# A nanobody on the helical face of an AraC/XylS-type protein

The surface this nanobody covers is mostly helical, mixing greasy and aromatic side chains with a few polar and charged ones. It belongs to an HTH araC/xylS-type domain-containing protein from Prauserella muralis.

Target, possibly one domain of the protein: MSAMIGKDCGQPAVVLRAVRLMERDPRLGTEKLNALLREAGVGRAVFDDEFALYVGMAPYEYLRVLRLSQVHAELAAARPERTRPEAVARRWGFRYGTAFVRWYSQQFAELPAQTLRG

Starting nanobody: QVQLVESGGGLVQAGGSLRLSCAASERTLYPLAMGWFRQAPGKEREFVAAITRVLGDTDYADSVKGRFTISRDNNKNTISLQMNSLKPEDTAVYYCAASFIPNPLPIESLYAHWGQGTQVTVSS

The two are predicted to dock like this:
Amino acid sequence: MSAMIGKDCGQPAVVLRAVRLMERDPRLGTEKLNALLREAGVGRAVFDDEFALYVGMAPYEYLRVLRLSQVHAELAAARPERTRPEAVARRWGFRYGTAFVRWYSQQFAELPAQTLRG
Amino acid sequence: QVQLVESGGGLVQAGGSLRLSCAASERTLYPLAMGWFRQAPGKEREFVAAITRVLGDTDYADSVKGRFTISRDNNKNTISLQMNSLKPEDTAVYYCAASFIPNPLPIESLYAHWGQGTQVTVSS
């Protein structure tokens, strides 16, 4: 029947491509996303709606989830005595403050310092 | 404390079926992949199956391909493992695991949270 059996069958192609790009580059900028949309011939409003339907959140929110996961991975692998959570967060585009700590603890059910102490 | 809770284990005869389920206790937890590992008596824990949250990509150990099927419900942070054509060699404690890496595949060290395990026993 079909020569191609993909796990992505039944998904909007542009959303799939965007998710793969974001997962490879969690700090993906608007310029690269817009380039993908122009290539696909898809308007931003349609893309945002389809992305939210399929992923369950807005594109910027998903990128934030991915960047938080990178901070978590770095802290989990780090030596506590030589690592500052603030520097790790900044490396992934966060200002270390109450909003960052709230987002982090909501996603991982622990504080950055707890992840670091391991 | 984050916990993953497995259910559905038990005793079954060879050739039979079981369905395992796993749910995260924390509703705000947002894993990017979840999977199943198992540990038979006297053996190392081994990968069984995993599914990614967003893309729905799956991977299976060769020993279970065609017999086991993993599925997910992202709204409930749950996964299931349908196990068919069970063999005595499938006897093990089955552990649910969650990863914040989008595609950890079979790499055990990339899974951050683990359940306590559920016993599956397949009698001949």
């Amino acid at each position: 029947m079909s020569a191609m059996i993909g796990k992505d069958c039944g998904q909007p192609a542009v959303v799939l491509r965007a998710v793969r790009l974001m997962e490879r580059d969690p700090r993906l900028g608007t310029e690269k996303l817009n380039a993908l949309l122009r290539e696909a011939g898809v308007g931003r409003a349609v893309f945002d709606d389809e992305f939210a339907l399929y992923v369950g959140m807005a594109p910027y929110e998903y990128l934030r989830v991915l960047r938080l996961s990178q901070v978590h991975a770095e802290l989990a692998a780090a030596r506590p005595e030589r690592t500052r959570p603030e520097a790790v967060a900044r490396r992934w585009g966060f200002r270390y403050g109450t909003a960052f700590v709230r987002w982090y603890s909501q996603q991982f059910a622990e504080l950055p310092a707890q992840t670091l102490r391991g | 404390q984050v916990q993953l809770v497995e259910s559905g284990g038990g005793l079954v005869q060879a050739g039979g079926s079981l369905r395992l389920s796993c749910a995260a206790s924390e509703r705000t937890l947002y894993p990017l992949a979840m999977g199943w590992f198992r540990q038979a008596p006297g053996k190392e824990r081994e990968f069984v199956a995993a599914i990614t949250r967003v893309l729905g990509d799956t991977d299976y150990a060769d020993s279970v391909k065609g017999r086991f099927t993993i599925s997910r419900d992202n709204n409930k942070n749950t996964i299931s493992l349908q196990m068919n054509s069970l063999k005595p060699e499938d006897t093990a404690v089955y552990y649910c695991a969650a990863s914040f890496i989008p595609n950890p595949l079979p790499i055990e060290s990339l899974y951050a949270h683990w359940g306590q395990g559920t016993q599956v026993t397949v009698s001949s």

Numbering is sequential along each chain, not by antibody convention. Initially, the binder's CDR1 reaches target M57, V65 and F108. CDR2 covers a patch around target V19 and Y62, and CDR3 meets target E23, S69, H72 and F108.

Every structure and binding outcome here is computed, and nothing has been measured. Each trial makes replacements in the template, the best design so far.

## Trial 1: D57E+F100G

What's the binding verdict on D57E+F100G?

Prediction: Strongly unfavorable, with much weaker binding.

In CDR3, F100 lies against target H72 and F108. Glycine has no ring to offer, leaving backbone hydrogen bonds to target S69 and Q107, and the binder moves. In CDR2, E57 loses the aspartate's faint contact with target R20. The missing ring is the likelier cause.

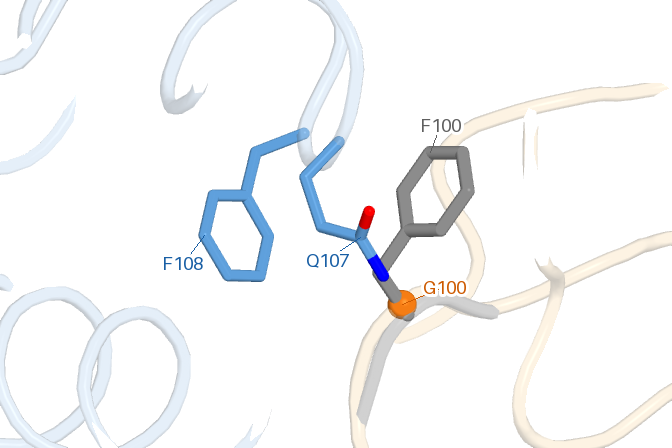
F100G near target Q107 and F108, with the old binder overlaid on the new pose, the old side chain gray, the new one orange and target residues blue. Each close-up shows one of several predicted models, with close polar atoms joined by dashes; the discussion ignores those that don't recur across predictions.

## Trial 2: T28N+P102N

How should T28N+P102N rank against the template in binding?

Prediction: Below it.

CDR1 position 28 only grazes target Q106 and Q107 either way. In CDR3, N102 trades proline's packing against target E23 for a hydrogen bond to it. That exposed bond may not repay the loss of proline's rigidity.

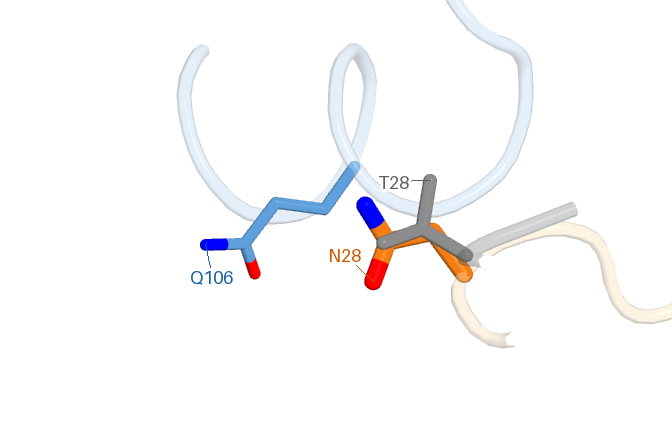
T28N beside target Q106.

## Trial 3: L29S+V54D

Would L29S+V54D make binding worse or better?

Prediction: Much worse.

The variant cannot be placed reliably. In the template, binder L29 touches target F108, while binder V54 nestles among target V19, V55 and Y62. Burying a charge in that greasy patch is probably costly, though serine also removes a nonpolar surface.

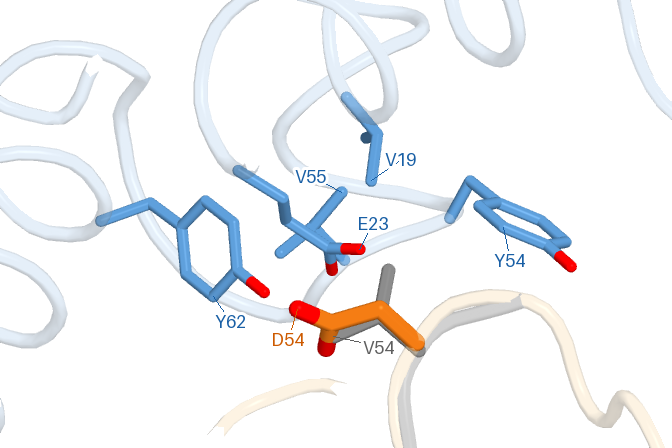
V54D overlaid on the earlier pose, among target V19, E23, Y54, V55 and Y62.

## Trial 4: T28K+F100L

What's the verdict on T28K+F100L?

Prediction: Binding weakens greatly.

The binder docks differently. L100 meets target Q107 instead of S69, H72 and F108, and K28 makes no lasting contact. Leucine is greasy but not flat, which suggests that shape matters at position 100.

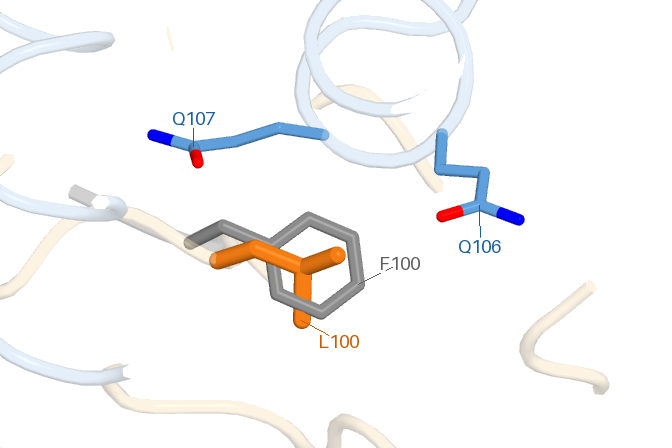
F100L near target Q106 and Q107, with the old binder overlaid on the new pose.

## Trial 5: V54I+L55N

Where should V54I+L55N rank in binding?

Prediction: Far below the template.

No dependable binding position emerges. Binder L55 normally covers target L16, V19 and R20, a largely nonpolar surface ill suited to asparagine. Isoleucine may also crowd the niche that binder V54 fills.

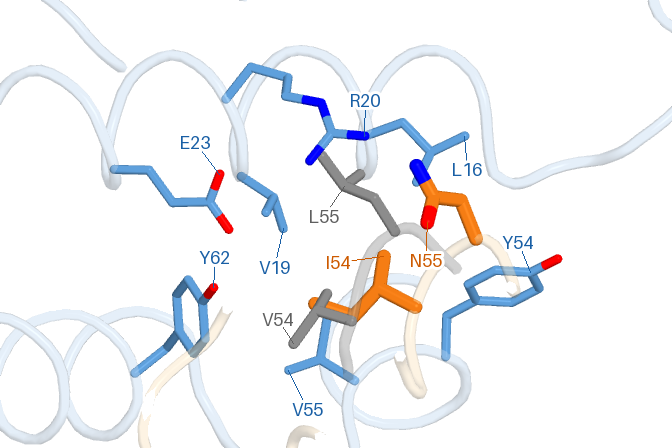
V54I+L55N with target L16, V19, R20, Y54, V55 and Y62.

## Trial 6: D57E+F100Y

Would D57E+F100Y hurt binding or help it?

Prediction: Neither.

Y100 keeps an aromatic ring against target H72 and F108 and also rests on S69. Binder E57 forms a salt bridge with target R20, yet the pair brings no net gain. Since D57E is tolerated here, glycine looks more responsible for the result of trial 1.

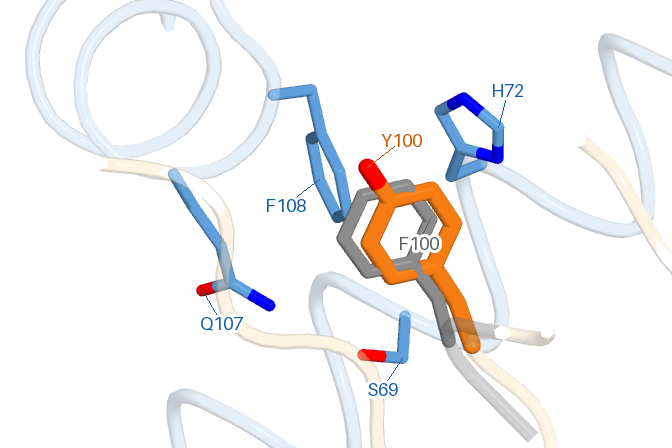
F100Y with target S69, H72, Q107 and F108.

## Trial 7: T28I+F100N

How does binding fare with T28I+F100N?

Prediction: It becomes much weaker.

N100 keeps the backbone bond to target S69, hydrogen-bonds to H72 and still touches F108, but a small amide probably substitutes poorly for a broad ring. I28 finds no stable partner, and binder L29 and L55 lose target F108 and L16, respectively.

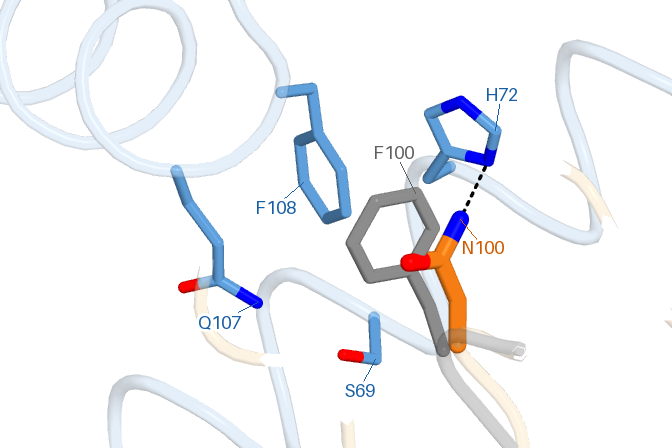
F100N with target S69, H72, Q107 and F108.

## Trial 8: L32V+F100I

How should L32V+F100I rank in binding?

Prediction: Far below the template.

The complex is too uncertain to read new contacts from. Valine shortens CDR1's L32, which skims target Y62, V65, L66 and S69, while isoleucine removes the ring at position 100. Keeping both positions hydrophobic is apparently not enough.

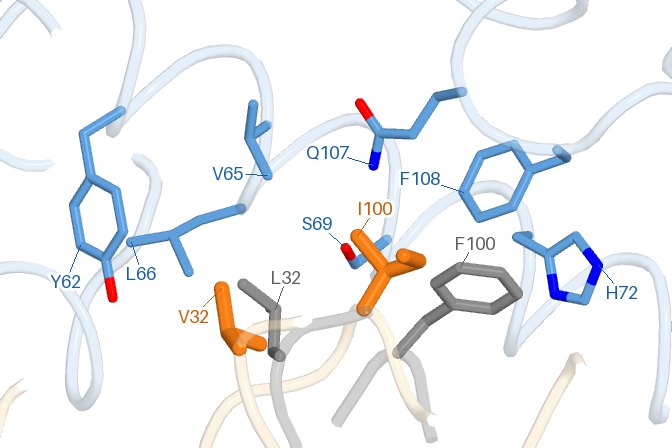
L32V+F100I with target Y62, V65, L66, S69, H72 and F108.

## Trial 9: E26V+L32V

Would E26V+L32V make for a worse binder or a better one?

Prediction: A much worse one.

CDR1 position 26 stays out of the interface. V32 meets target Y62, but the binder repositions, and its Y30 loses target M57 and V65. Both L32V variants fare badly, hinting that leucine's length matters despite its light contacts.

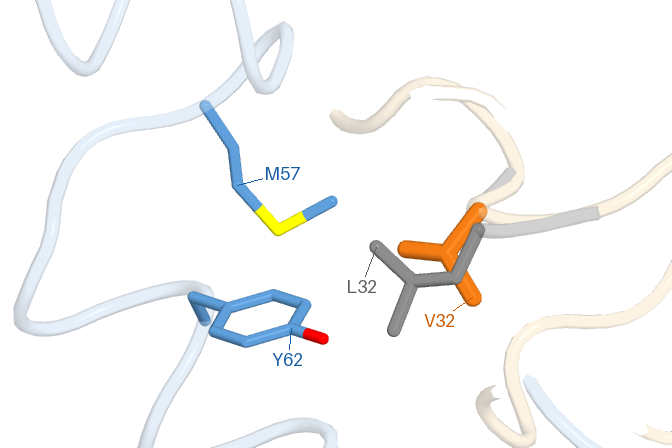
L32V near target M57 and Y62, with the old binder overlaid on the new pose.

## Trial 10: L29T+F100E

What's the binding verdict on L29T+F100E?

Prediction: Strongly unfavorable.

T29 lets go of target F108, and E100 merely brushes target V65 and Q107. As the binder slides, its V54 also loses target Y62. A carboxylate seems a poor match for the aromatic surface that F100 covers.

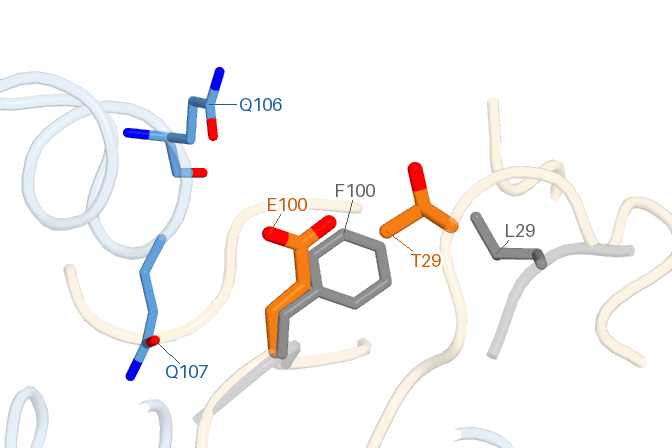
L29T+F100E near target Q106 and Q107, with the old binder overlaid on the new pose.

## Trial 11: L29F+Y30L

Where should L29F+Y30L rank in binding?

Prediction: Far below the template.

Neither new CDR1 side chain holds on to the target, so their contacts with target F108, M57 and V65 vanish. The binder moves, and its F100 leaves target H72. Placement seems to matter here as well as greasiness.

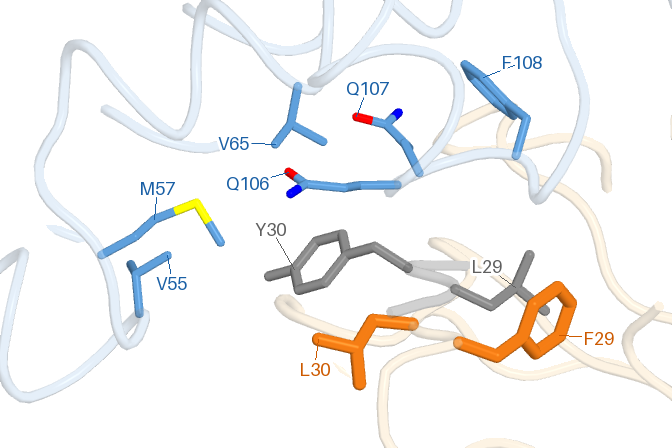
L29F+Y30L with target M57, V65, Q107 and F108.

## Trial 12: Y30P+D57E

Would Y30P+D57E weaken binding or strengthen it?

Prediction: No real change.

P30 sits against target G56 and M57, while E57 has no regular partner. The binder resettles, its L29 trading target F108 for M57 and E61 and its L32 gaining V65. These gains may offset binder L55's loss of target L16 and V19. Tyrosine at 30 therefore looks replaceable.

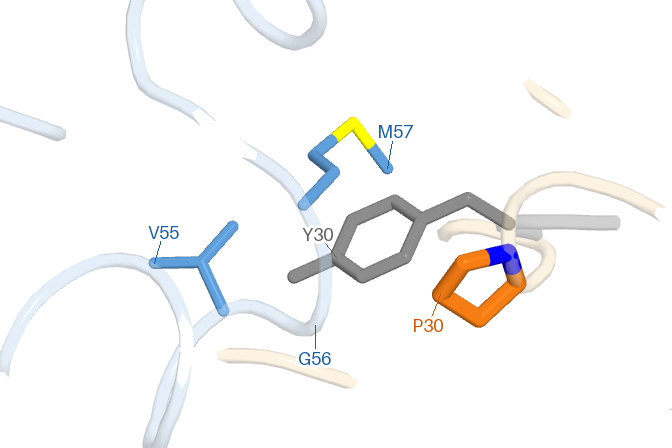
Y30P near target V55, G56 and M57, with the old binder overlaid on the new pose.

## Trial 13: P104D+I107T

What's the verdict on P104D+I107T?

Prediction: Favorable, with stronger binding.

Neither CDR3 position contacts the target consistently, before or after. However, binder I101 now settles against target S69 and A73, so the more polar pair may act indirectly by reshaping the loop. This variant becomes the template.

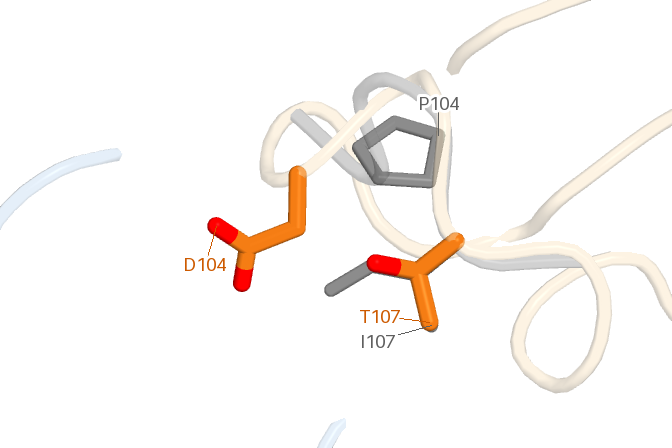
P104D+I107T with the old binder overlaid on the new pose and no target residue close enough to draw.

## Trial 14: F100N+I101K

How should F100N+I101K rank in binding?

Prediction: Below the new template.

N100 retains its contacts with target S69 and F108, though without a ring. K101 only skims target Q70 and A73, where isoleucine fits against both and S69. A flexible, charged side chain probably suits this helix face less well.

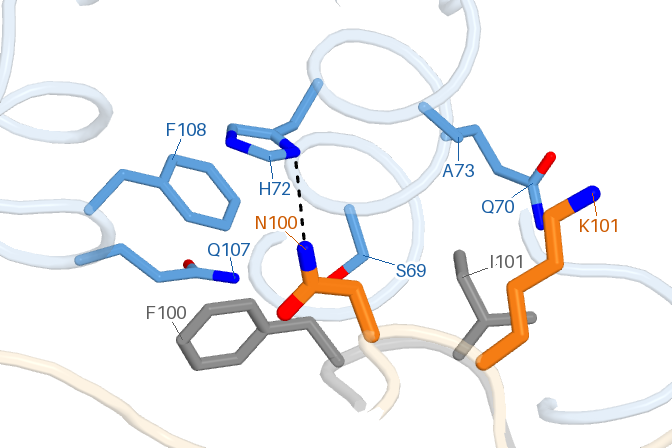
F100N+I101K with target S69, Q70, H72, A73 and F108.

## Trial 15: Y30N+F100N

Would Y30N+F100N make binding worse or better?

Prediction: Worse.

In this template, Y30 hydrogen-bonds to the backbone of target V55 and leans on M57. N30 just grazes target G56, and N100 leaves target S69 and F108. The repositioned binder also brings its D57 near target E23, a potentially repulsive pairing.

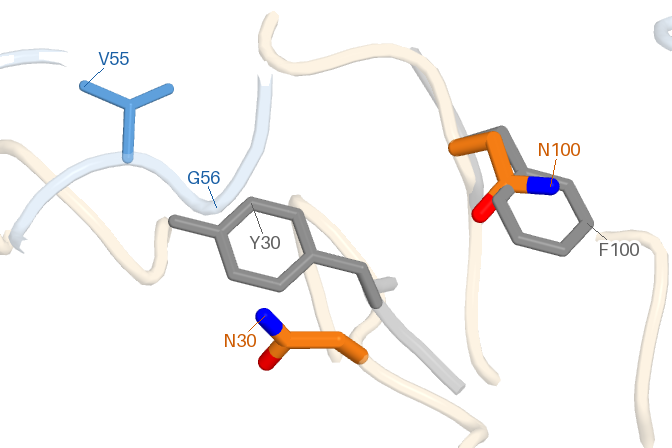
Y30N+F100N near target V55 and G56, with the old binder overlaid on the new pose.

## Trial 16: F100Y+A112R

What's the binding verdict on F100Y+A112R?

Prediction: Favorable.

Y100 keeps target S69 and F108 and adds H72, which phenylalanine misses in this template. At the end of CDR3, R112 stretches across target H72 and A76, where alanine hardly reaches H72. Either could supply the gain, and both enter the template.

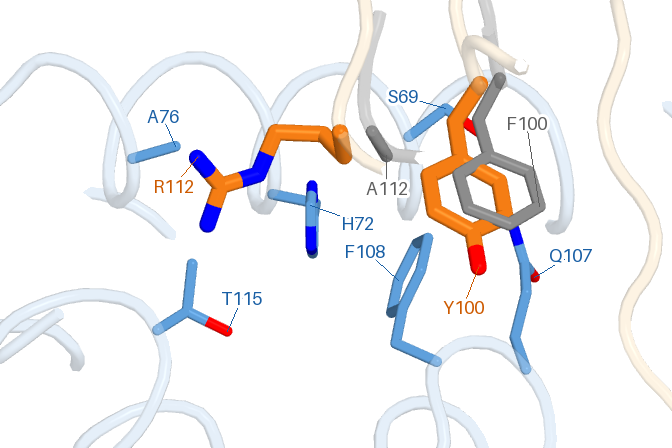
F100Y+A112R with target S69, H72, A76 and F108.

## Trial 17: P102A+R112A

Where should P102A+R112A rank in binding?

Prediction: Below the template.

Binder P102 rests against target E23 and L66, whereas alanine only brushes E23. A112 gives up target A76 and most of the contact with H72. Both replacements remove surface, and losing proline may also loosen CDR3.

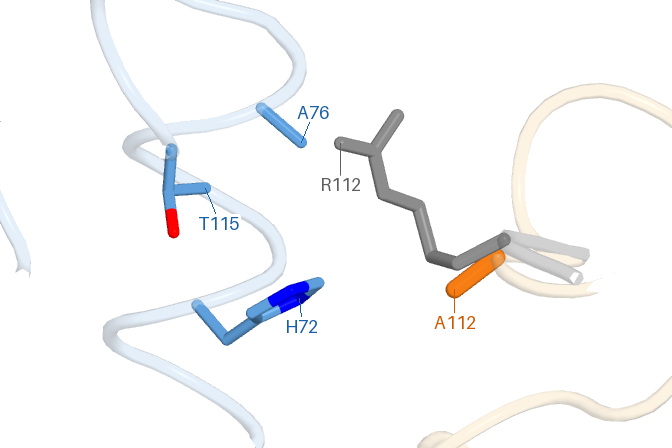
R112A with target H72, A76 and T115.

## Trial 18: P31I+R112A

Would P31I+R112A hurt binding or help it?

Prediction: It helps.

A112 again gives up arginine's contacts, and position 31 stays clear of the target. Yet CDR1 rearranges: binder L29 gains target M57, Y30 trades M57 for Q107, and L32 gains Y62. Replacing proline may let the loop seat better. Arginine thus looks dispensable, pointing to P102A in trial 17. Both replacements are kept.

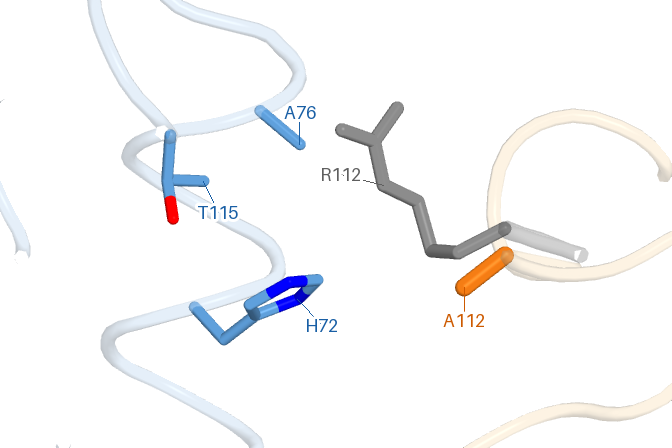
R112A beside target H72, A76 and T115.

## The resulting design

The best design carries P31I+F100Y+P104D+I107T, with position 112 back to alanine. It is predicted to bind far better than the starting nanobody, through a confidently modelled interface.

Final sequence: QVQLVESGGGLVQAGGSLRLSCAASERTLYILAMGWFRQAPGKEREFVAAITRVLGDTDYADSVKGRFTISRDNNKNTISLQMNSLKPEDTAVYYCAASYIPNDLPTESLYAHWGQGTQVTVSS

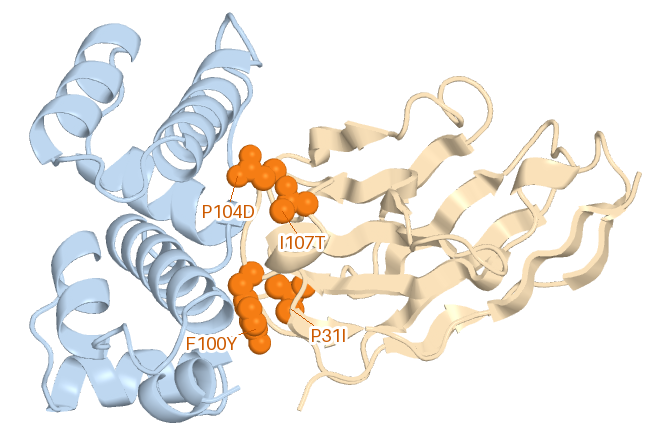
The final complex, with the target pale blue, the binder pale orange and side chains that differ from the start as orange spheres.

## What this target wants from a binder

The predictions favor an aromatic ring at binder position 100, against target H72 and F108, with a backbone hydrogen bond to S69. Beside it, they favor nonpolar I101 on target S69, Q70 and A73, and rigid P102 on E23 and L66.

In CDR2, they favor aliphatic V54 and L55 over the patch around target L16, V19, V55 and Y62, with binder R53 bonding to target V55's backbone. In CDR1, leucines at 29 and 32 cover target M57 and Y62, while position 30 tolerates tyrosine or proline in the models. Isoleucine at 31 and polar residues at 104 and 107 accompany predicted gains, perhaps through loop shape.

Because replacements come in pairs, individual effects remain inferences. Still, the predictions argue against losing the ring at 100, shortening L32, replacing P102, or putting polar or charged side chains at 29, 54, 55 and 101.